A minibinder against a Sphingobacteriales transcriptional repressor

An arginine stands on a helix in the middle of this binding site, offering both a positive charge to pair with and a long stem to pack against. It belongs to the target, a transcriptional repressor from Sphingobacteriales bacterium UPWRP_1. All structures and binding effects described here came from computation rather than measurement.

Target sequence: MLLKTFNLRLTECRKDVIGVFMEQHHAVSQPDLELLLNHYDRVTLYRTLTTFLNKGIIHKVLDDTGLTKYALCSGHCTEHHHADEHVHFKCVKCENTICIDTVSVPAITLPDGFTYLDASLLVRGICKICQTKYNHSPAI

Starting binder sequence: SNFRFSLKEIQERFIELDDLVEETGDPILKRLAYQVYLIEQQLEPGSPEWRRRIDPVLEAFEEWKRRQ

Structure prediction before any mutation:
Amino acid sequence: MLLKTFNLRLTECRKDVIGVFMEQHHAVSQPDLELLLNHYDRVTLYRTLTTFLNKGIIHKVLDDTGLTKYALCSGHCTEHHHADEHVHFKCVKCENTICIDTVSVPAITLPDGFTYLDASLLVRGICKICQTKYNHSPAI
Amino acid sequence: SNFRFSLKEIQERFIELDDLVEETGDPILKRLAYQVYLIEQQLEPGSPEWRRRIDPVLEAFEEWKRRQ
């Protein structure tokens, strides 16, 4: 993530933001970052997110809340051809949104006259962690 | 009207600005980064009005660099 592939200097803020994405394992909003990294002001965090978006390090995730969230791109994302064929999963228990890159978005054939650009799929359910927590709670 | 900076030039200067803000903490540079933030809360990056509003900020950044 750090090197010549993205042509970015590794500042402390950039390292810390990458660390959050790697540790959270789910999509993260800017308000989340502001809470987790409260020694950086919102302008610095905003600009870091914008640079990472433009470089293809992260991508936008829009779940059912309407709030923009961000997630690390897998090795499949490119700068202009984001691997937008991700399945995004919203857990209705913990409210986290994660990218499931091991499941393919179905191929879609559009009618004549339509131009395909990208597709994404949002699935709602109960995530693996939450499912495990509730297996021992008969009342739900 | 003609824009002073291309979209690619703007992105590169934003990265440079961010690097220098972190390295130096310079209050002028911090103000410039704040101006970019405010502009982007109001205007879509890449739009003509955004470019028009960004140009003076980058001109100020170039002037700051020349005075170093």

That arginine, the target's Arg47, shared its stretch of helix with Arg42, Val43, Tyr46, Thr51 and Asn54. A second patch, running from Leu8 to Arg14, added more positive charge. The 68-residue binder laid its first helix across both regions and its second against Arg42, Val43 and Tyr46. Each mutant was made from the running best, initially the starting design, and compared with it. Every replacement was in the binder.

Phe14→Leu left predicted binding about the same. The phenylalanine, on the binder's first helix, had packed against the target's Arg47, whereas the smaller leucine only grazed it. The aromatic ring apparently contributed little that was essential. The starting design remained the running best.

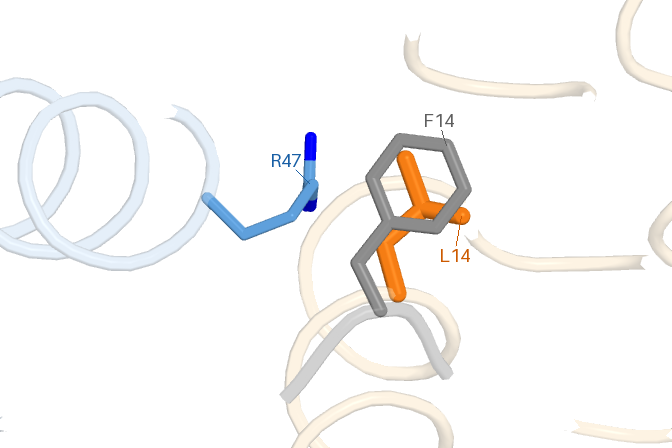
Phe14→Leu beside the target's Arg47, with the old side chain in gray, the new one in orange and target residues in blue. These views use one predicted model apiece and draw its polar contacts as dashes; some don't hold up in repeat predictions, and the text doesn't count them.

With Phe14→Leu/Glu40→Asp, predicted affinity rose. This time Leu14 did pack against Arg47. On the second helix, Asp40 kept the hydrogen bond and packing that glutamate had made with the target's Tyr46. Because Leu14 alone had been neutral, the gain probably came from Asp40 or from the pairing; a shorter acid may hold the same bond with less flexibility to give up. Both replacements entered the running best.

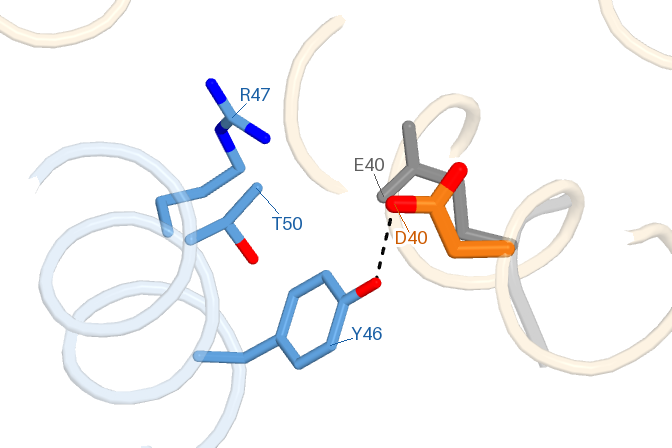
Glu40→Asp with the target's Tyr46, Arg47 and Thr50.

Asp19→Ser/Gln41→Ile had a strongly negative predicted effect, and the mutant could not be placed reliably on the target. Asp19 had formed salt bridges with the target's Arg9 and Arg14, which neutral serine cannot do, while Gln41 had only brushed Tyr46. The lost charge was the likelier cause, although the replacements were not tested apart.

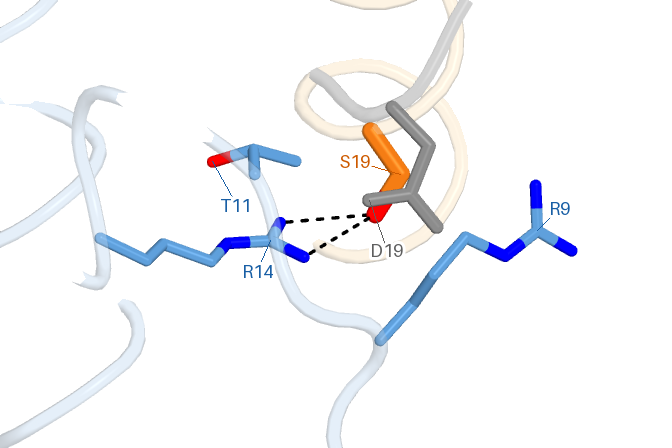
Asp19→Ser with the target's Arg9, Thr11 and Arg14.

Ile15→Asp made predicted binding much weaker, leaving the binder's position uncertain. The isoleucine had rested against the target's Leu8 and Thr51, linking the two regions of the site. Aspartate has little nonpolar surface and is costly to remove from water, so it probably suited this spot poorly despite the arginines nearby.

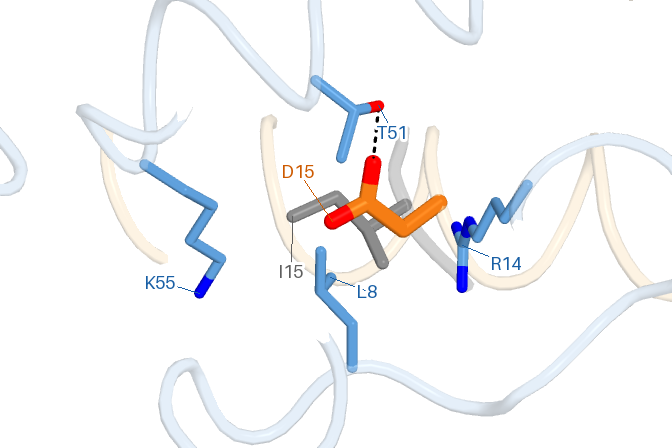
Ile15→Asp with the target's Leu8, Arg14, Thr51 and Lys55.

Asp19→Gly/Tyr34→Gln was far inferior by the score and gave no dependable model of the complex. Glycine removed the acid that had paired with Arg9 and Arg14, and it also tends to destabilize helices. Glutamine removed the ring that had covered the target's Val43. Either loss could have been responsible.

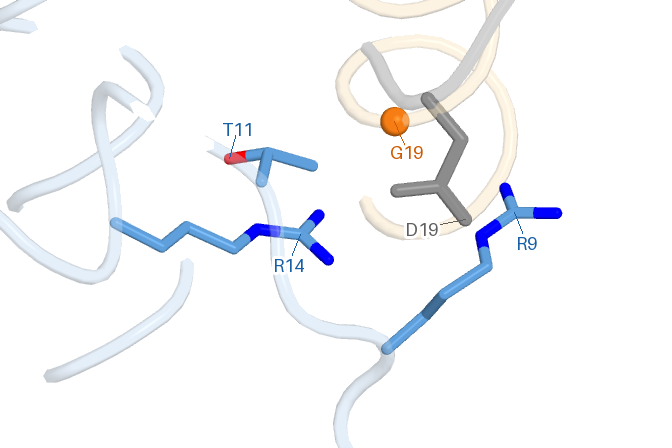
Asp19→Gly with the target's Arg9, Thr11 and Arg14.

For Leu14→Ile/Tyr37→Trp, predicted affinity fell sharply. Ile14 still lay against Arg47, and Trp37 touched the same target residues as the tyrosine had, Arg42, Val43 and Tyr46, so the contacts did not explain the drop. The bulkier indole may have fitted less well, but its effect could not be separated from that of the isoleucine.

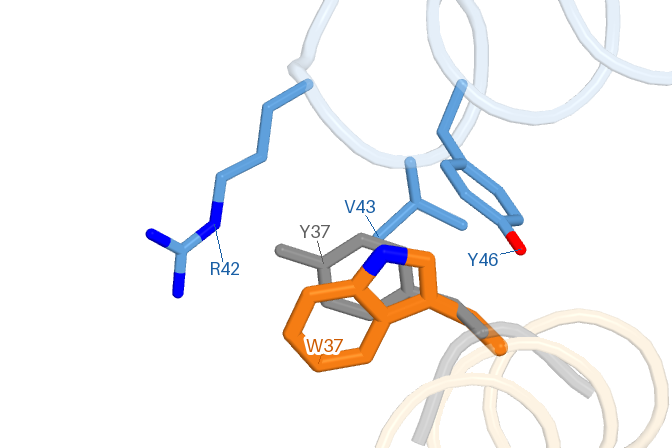
Tyr37→Trp with the target's Arg42, Val43 and Tyr46.

The predicted effect of Gln11→Ile was negative. Both side chains packed against the target's Asn54, but elsewhere the binder's Asp19 lost its salt bridge to Arg9. A branched, nonpolar residue beside this polar edge may have nudged the first helix enough to disturb a charge pair two turns away.

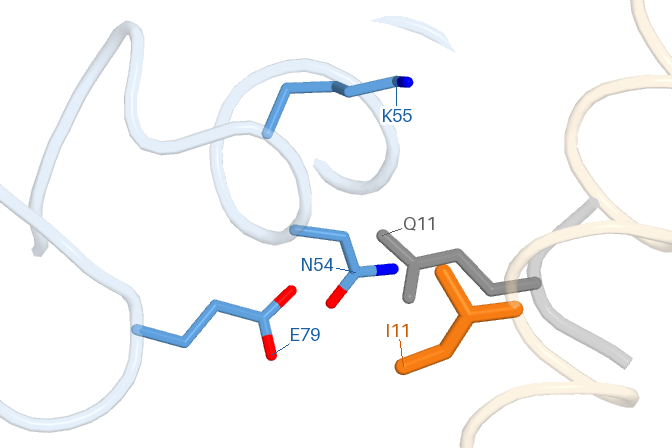
Gln11→Ile with the target's Asn54, Lys55 and Glu79.

Under Tyr37→Lys, predicted binding became much weaker, and no convincing bound arrangement emerged. The tyrosine had spread its ring over Arg42, Val43 and Tyr46. A thin, flexible lysine would cover that surface poorly, and it would also bring positive charge close to Arg42.

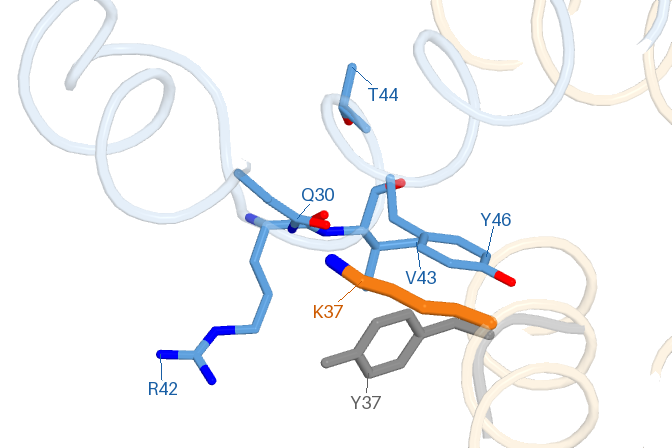
Tyr37→Lys laid onto the earlier design's pose, with the target's Gln30, Arg42, Val43, Thr44 and Tyr46.

Tyr37→Glu also lowered predicted affinity greatly, again without a reliable placement. An acid might have complemented Arg42, yet the two opposite charges fared alike here. This suggested that the loss of tyrosine's broad packing surface mattered more than the sign of the charge replacing it.

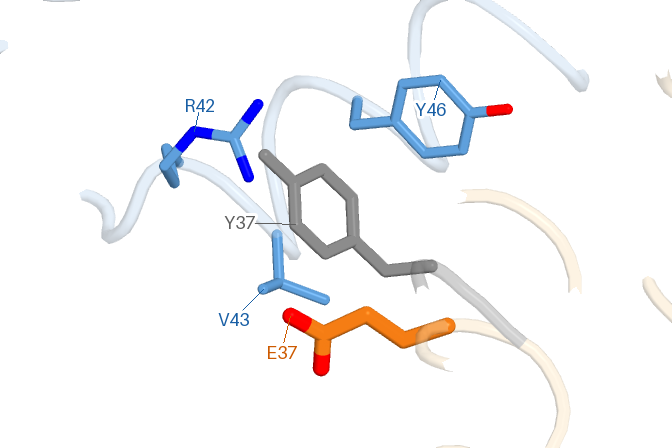
Tyr37→Glu with the target's Arg42, Val43 and Tyr46.

The Asp40→Leu/Gln41→Tyr mutant was markedly inferior by the score, and its docking was uncertain. Leucine could not reproduce the hydrogen bond from Asp40 to the target's Tyr46, and the new tyrosine put a large ring where glutamine had scarcely reached the target. The missing bond was a plausible cause, though crowding could have contributed.

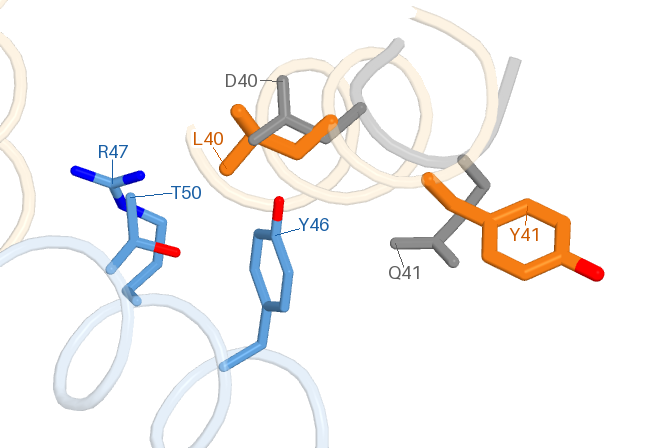
Asp40→Leu/Gln41→Tyr laid onto the earlier design's pose, with the target's Tyr46, Arg47 and Thr50.

Asp19→Glu made predicted binding stronger. Glutamate preserved the salt bridges to Arg9 and Arg14 and packed against both arginines, where aspartate had packed only against Arg9. The binder's Glu22 also gained a hydrogen bond to the backbone of the target's Cys13. The extra methylene seemed to give the charge a better reach, and glutamate is also more comfortable in a helix. This mutant became the running best.

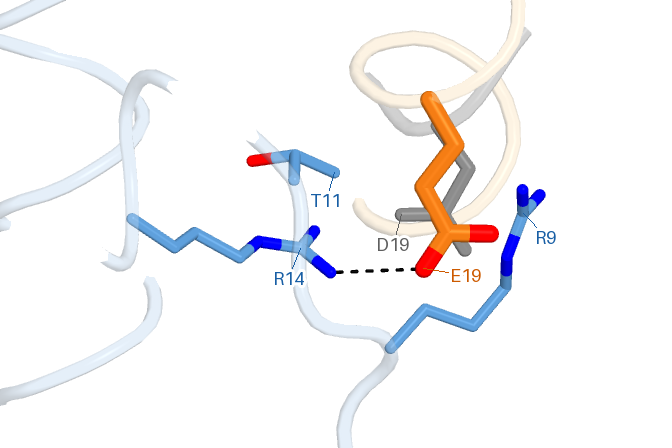
Asp19→Glu with the target's Arg9, Thr11 and Arg14.

With Glu22→Thr, the predicted effect was strongly negative. Glu22 had hydrogen-bonded to the target's Thr11 and to the backbone of Glu12 and Cys13, where a carboxylate can accept bonds from exposed amides at the start of a helix. The short threonine merely packed against Thr11, and the binder shifted. Its Ile15 left Leu8 and picked up Asn54 and Lys55, Leu14 came off Arg47, and Glu19 lost its salt bridge to Arg9. A new bridge from Asp18 to Arg14 did not compensate. Glu22 thus appeared to hold the first helix in register.

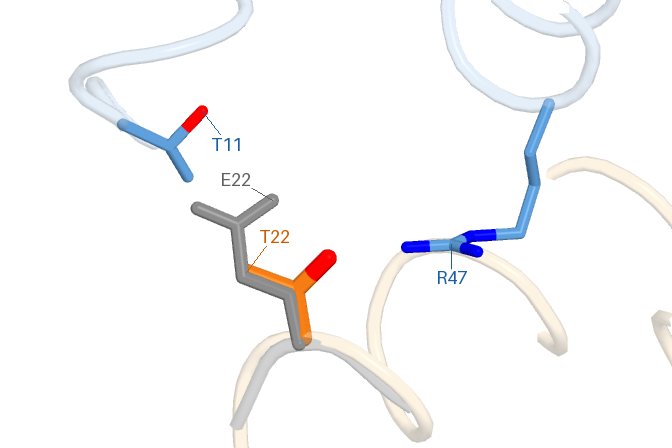
Glu22→Thr with the target's Thr11 and Arg47, the old binder laid onto the new pose.

Predicted affinity rose with Ala33→Gln. The alanine, on the second helix, had hardly reached the target's Val43, while glutamine packed against both Val43 and Arg47. The longer side chain probably filled unused space, with a polar tip compatible with the arginine beside it. Gln33 was carried forward in the running best.

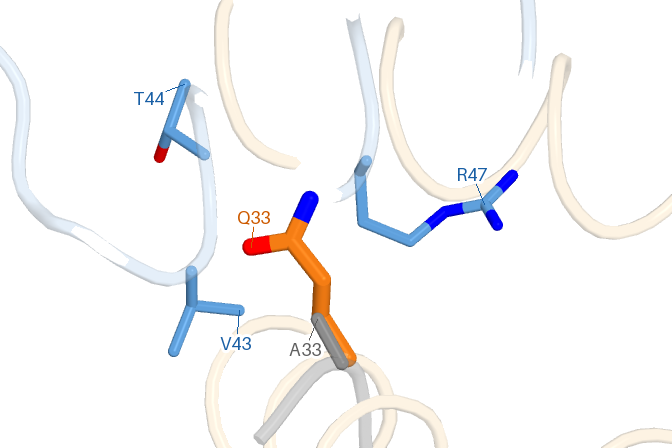
Ala33→Gln with the target's Val43, Thr44 and Arg47.

Asp40→Asn was far inferior by the score, and the binder no longer found a well-defined position. Asparagine is nearly the same size as aspartate and can still form hydrogen bonds, so this was a fairly clean test of charge. A carboxylate is probably the better partner for Tyr46, and it may also benefit from the target's surrounding arginines.

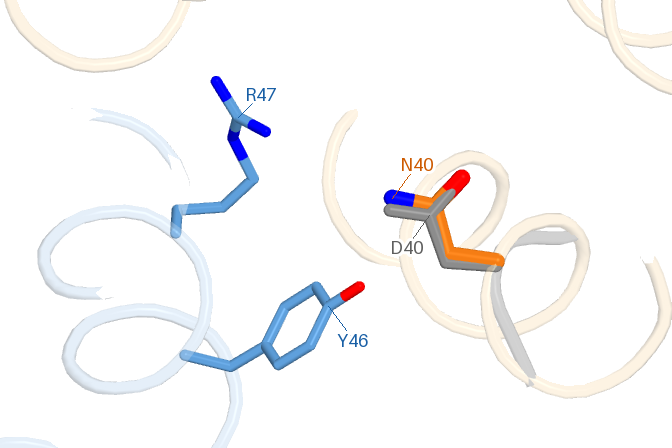
Asp40→Asn laid onto the earlier design's pose, with the target's Tyr46 and Arg47.

Asp18→Ile/Tyr37→Val brought a steep fall in predicted affinity, with no trustworthy model of the bound state. Isoleucine gave up the salt bridge that Asp18 had made with Arg47, and valine was presumably too small to span Arg42, Val43 and Tyr46. Since changing Tyr37 alone had already proved costly, this mutant said little about Asp18 itself.

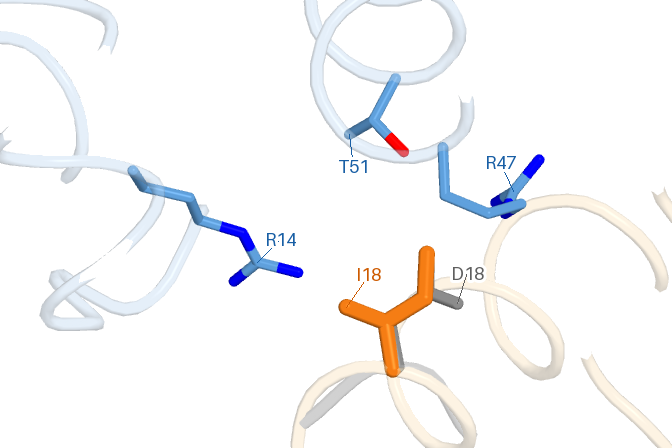
Asp18→Ile laid onto the earlier design's pose, with the target's Arg14, Arg47 and Thr51.

Gln41→Asp produced essentially no change in predicted binding. Glutamine had only skimmed Tyr46, and aspartate made no lasting contact with the target. An added negative charge seemed to bring little when it had no partner within reach. The running best kept Gln41.

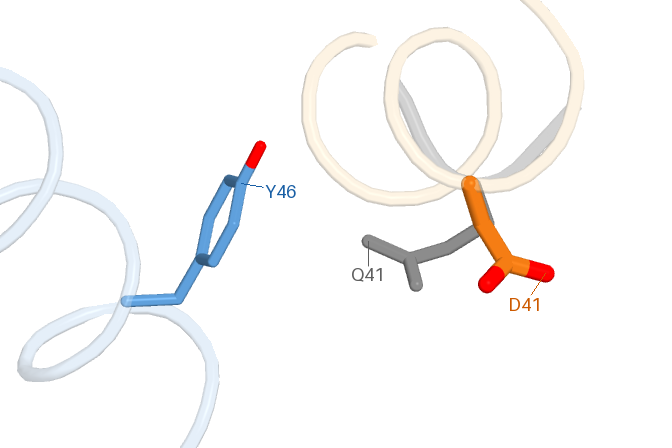
Gln41→Asp beside the target's Tyr46.

After Asp40→Tyr, predicted binding was much weaker and the complex could not be modelled with confidence. Tyrosine might in principle stack on the target's Tyr46 or hydrogen-bond to it, but it is bulky and uncharged. Like asparagine, it lacked the carboxylate shared by glutamate and aspartate, the two residues that had held this contact.

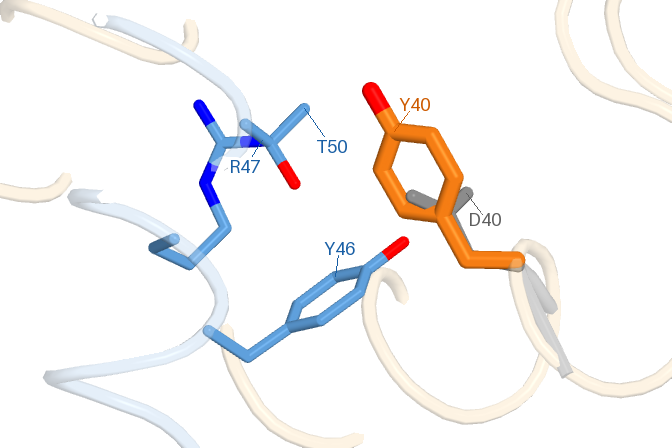
Asp40→Tyr laid onto the earlier design's pose, with the target's Tyr46, Arg47 and Thr50.

Leu14→Val had a roughly neutral predicted effect. Valine packed against Arg47 as leucine had, suggesting that a modest nonpolar side chain was enough here. Its tolerance also pointed toward Trp37 in the earlier Leu14→Ile/Tyr37→Trp mutant, without settling the matter. Leu14 stayed in the running best.

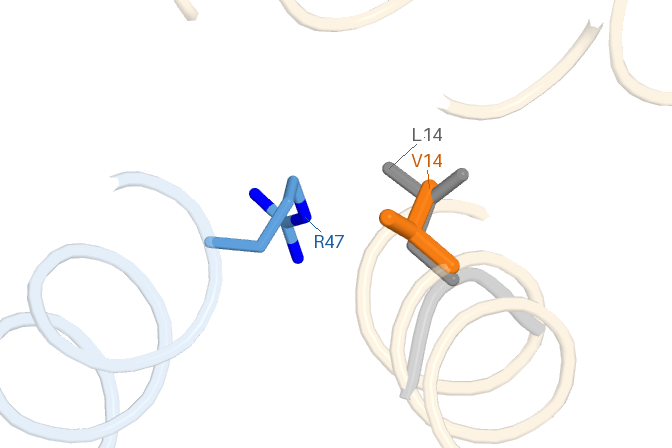
Leu14→Val beside the target's Arg47.

For Asp18→Gln/Tyr34→Met, the predicted effect was heavily negative, and the binder's placement was unreliable. Glutamine could not retain the salt bridge to Arg47, and methionine put a flexible chain in place of the ring on Val43. Neither position was ever changed alone, so the blame could not be divided.

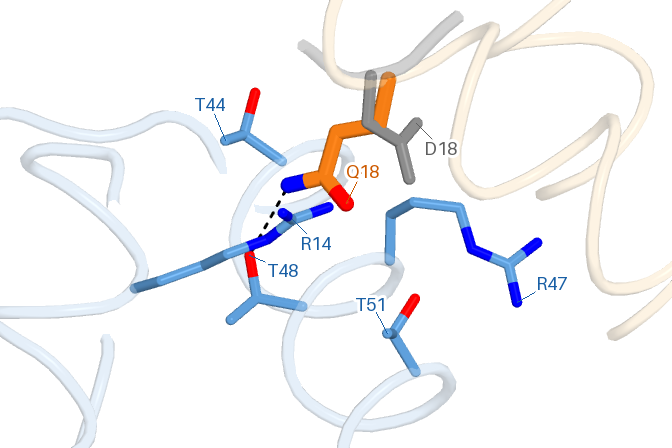
Asp18→Gln with the target's Arg14, Thr44, Arg47, Thr48 and Thr51.

The best design overall carried Phe14→Leu/Asp19→Glu/Ala33→Gln/Glu40→Asp. It was far superior to the starting design by the score, and its interface was predicted with confidence.

Final binder sequence: SNFRFSLKEIQERLIELDELVEETGDPILKRLQYQVYLIDQQLEPGSPEWRRRIDPVLEAFEEWKRRQ

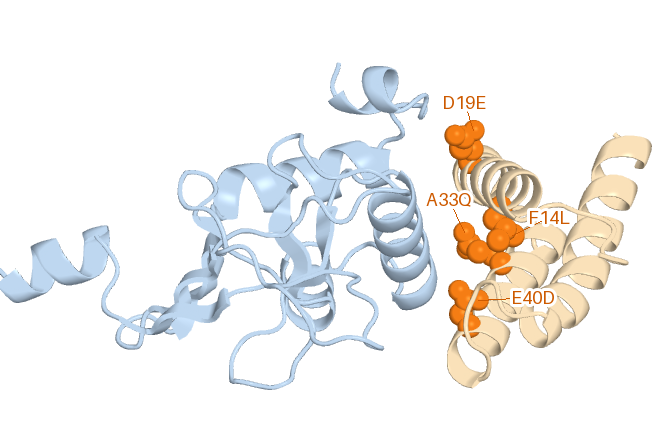
The final complex, with the target in pale blue, the binder in pale orange and the side chains that differ from the start as orange spheres.

For this target, the predictions favor precisely placed acids around a few nonpolar contacts. On the binder's first helix, they favor glutamate at 19 to reach the target's Arg9 and Arg14, glutamate at 22 to bond with Thr11 and the adjoining backbone, and nonpolar isoleucine at 15 against Leu8 and Thr51. On the second, they favor glutamine at 33 against Val43 and Arg47, tyrosine at 37 across Arg42, Val43 and Tyr46, and an acid at 40, probably best as aspartate, for Tyr46.

The binder's Asp18 on Arg47 and Tyr34 on Val43 seem worth keeping, though they were changed only alongside other residues. Glu23, paired with Arg9, was never tested. Position 14 accepted phenylalanine, leucine or valine, and position 41 accepted glutamine or aspartate. The predictions argue against removing the charge at 40, trading Glu22 for a short neutral residue, putting an acid at 15 or either charge at 37 and, less strongly, placing isoleucine at 11.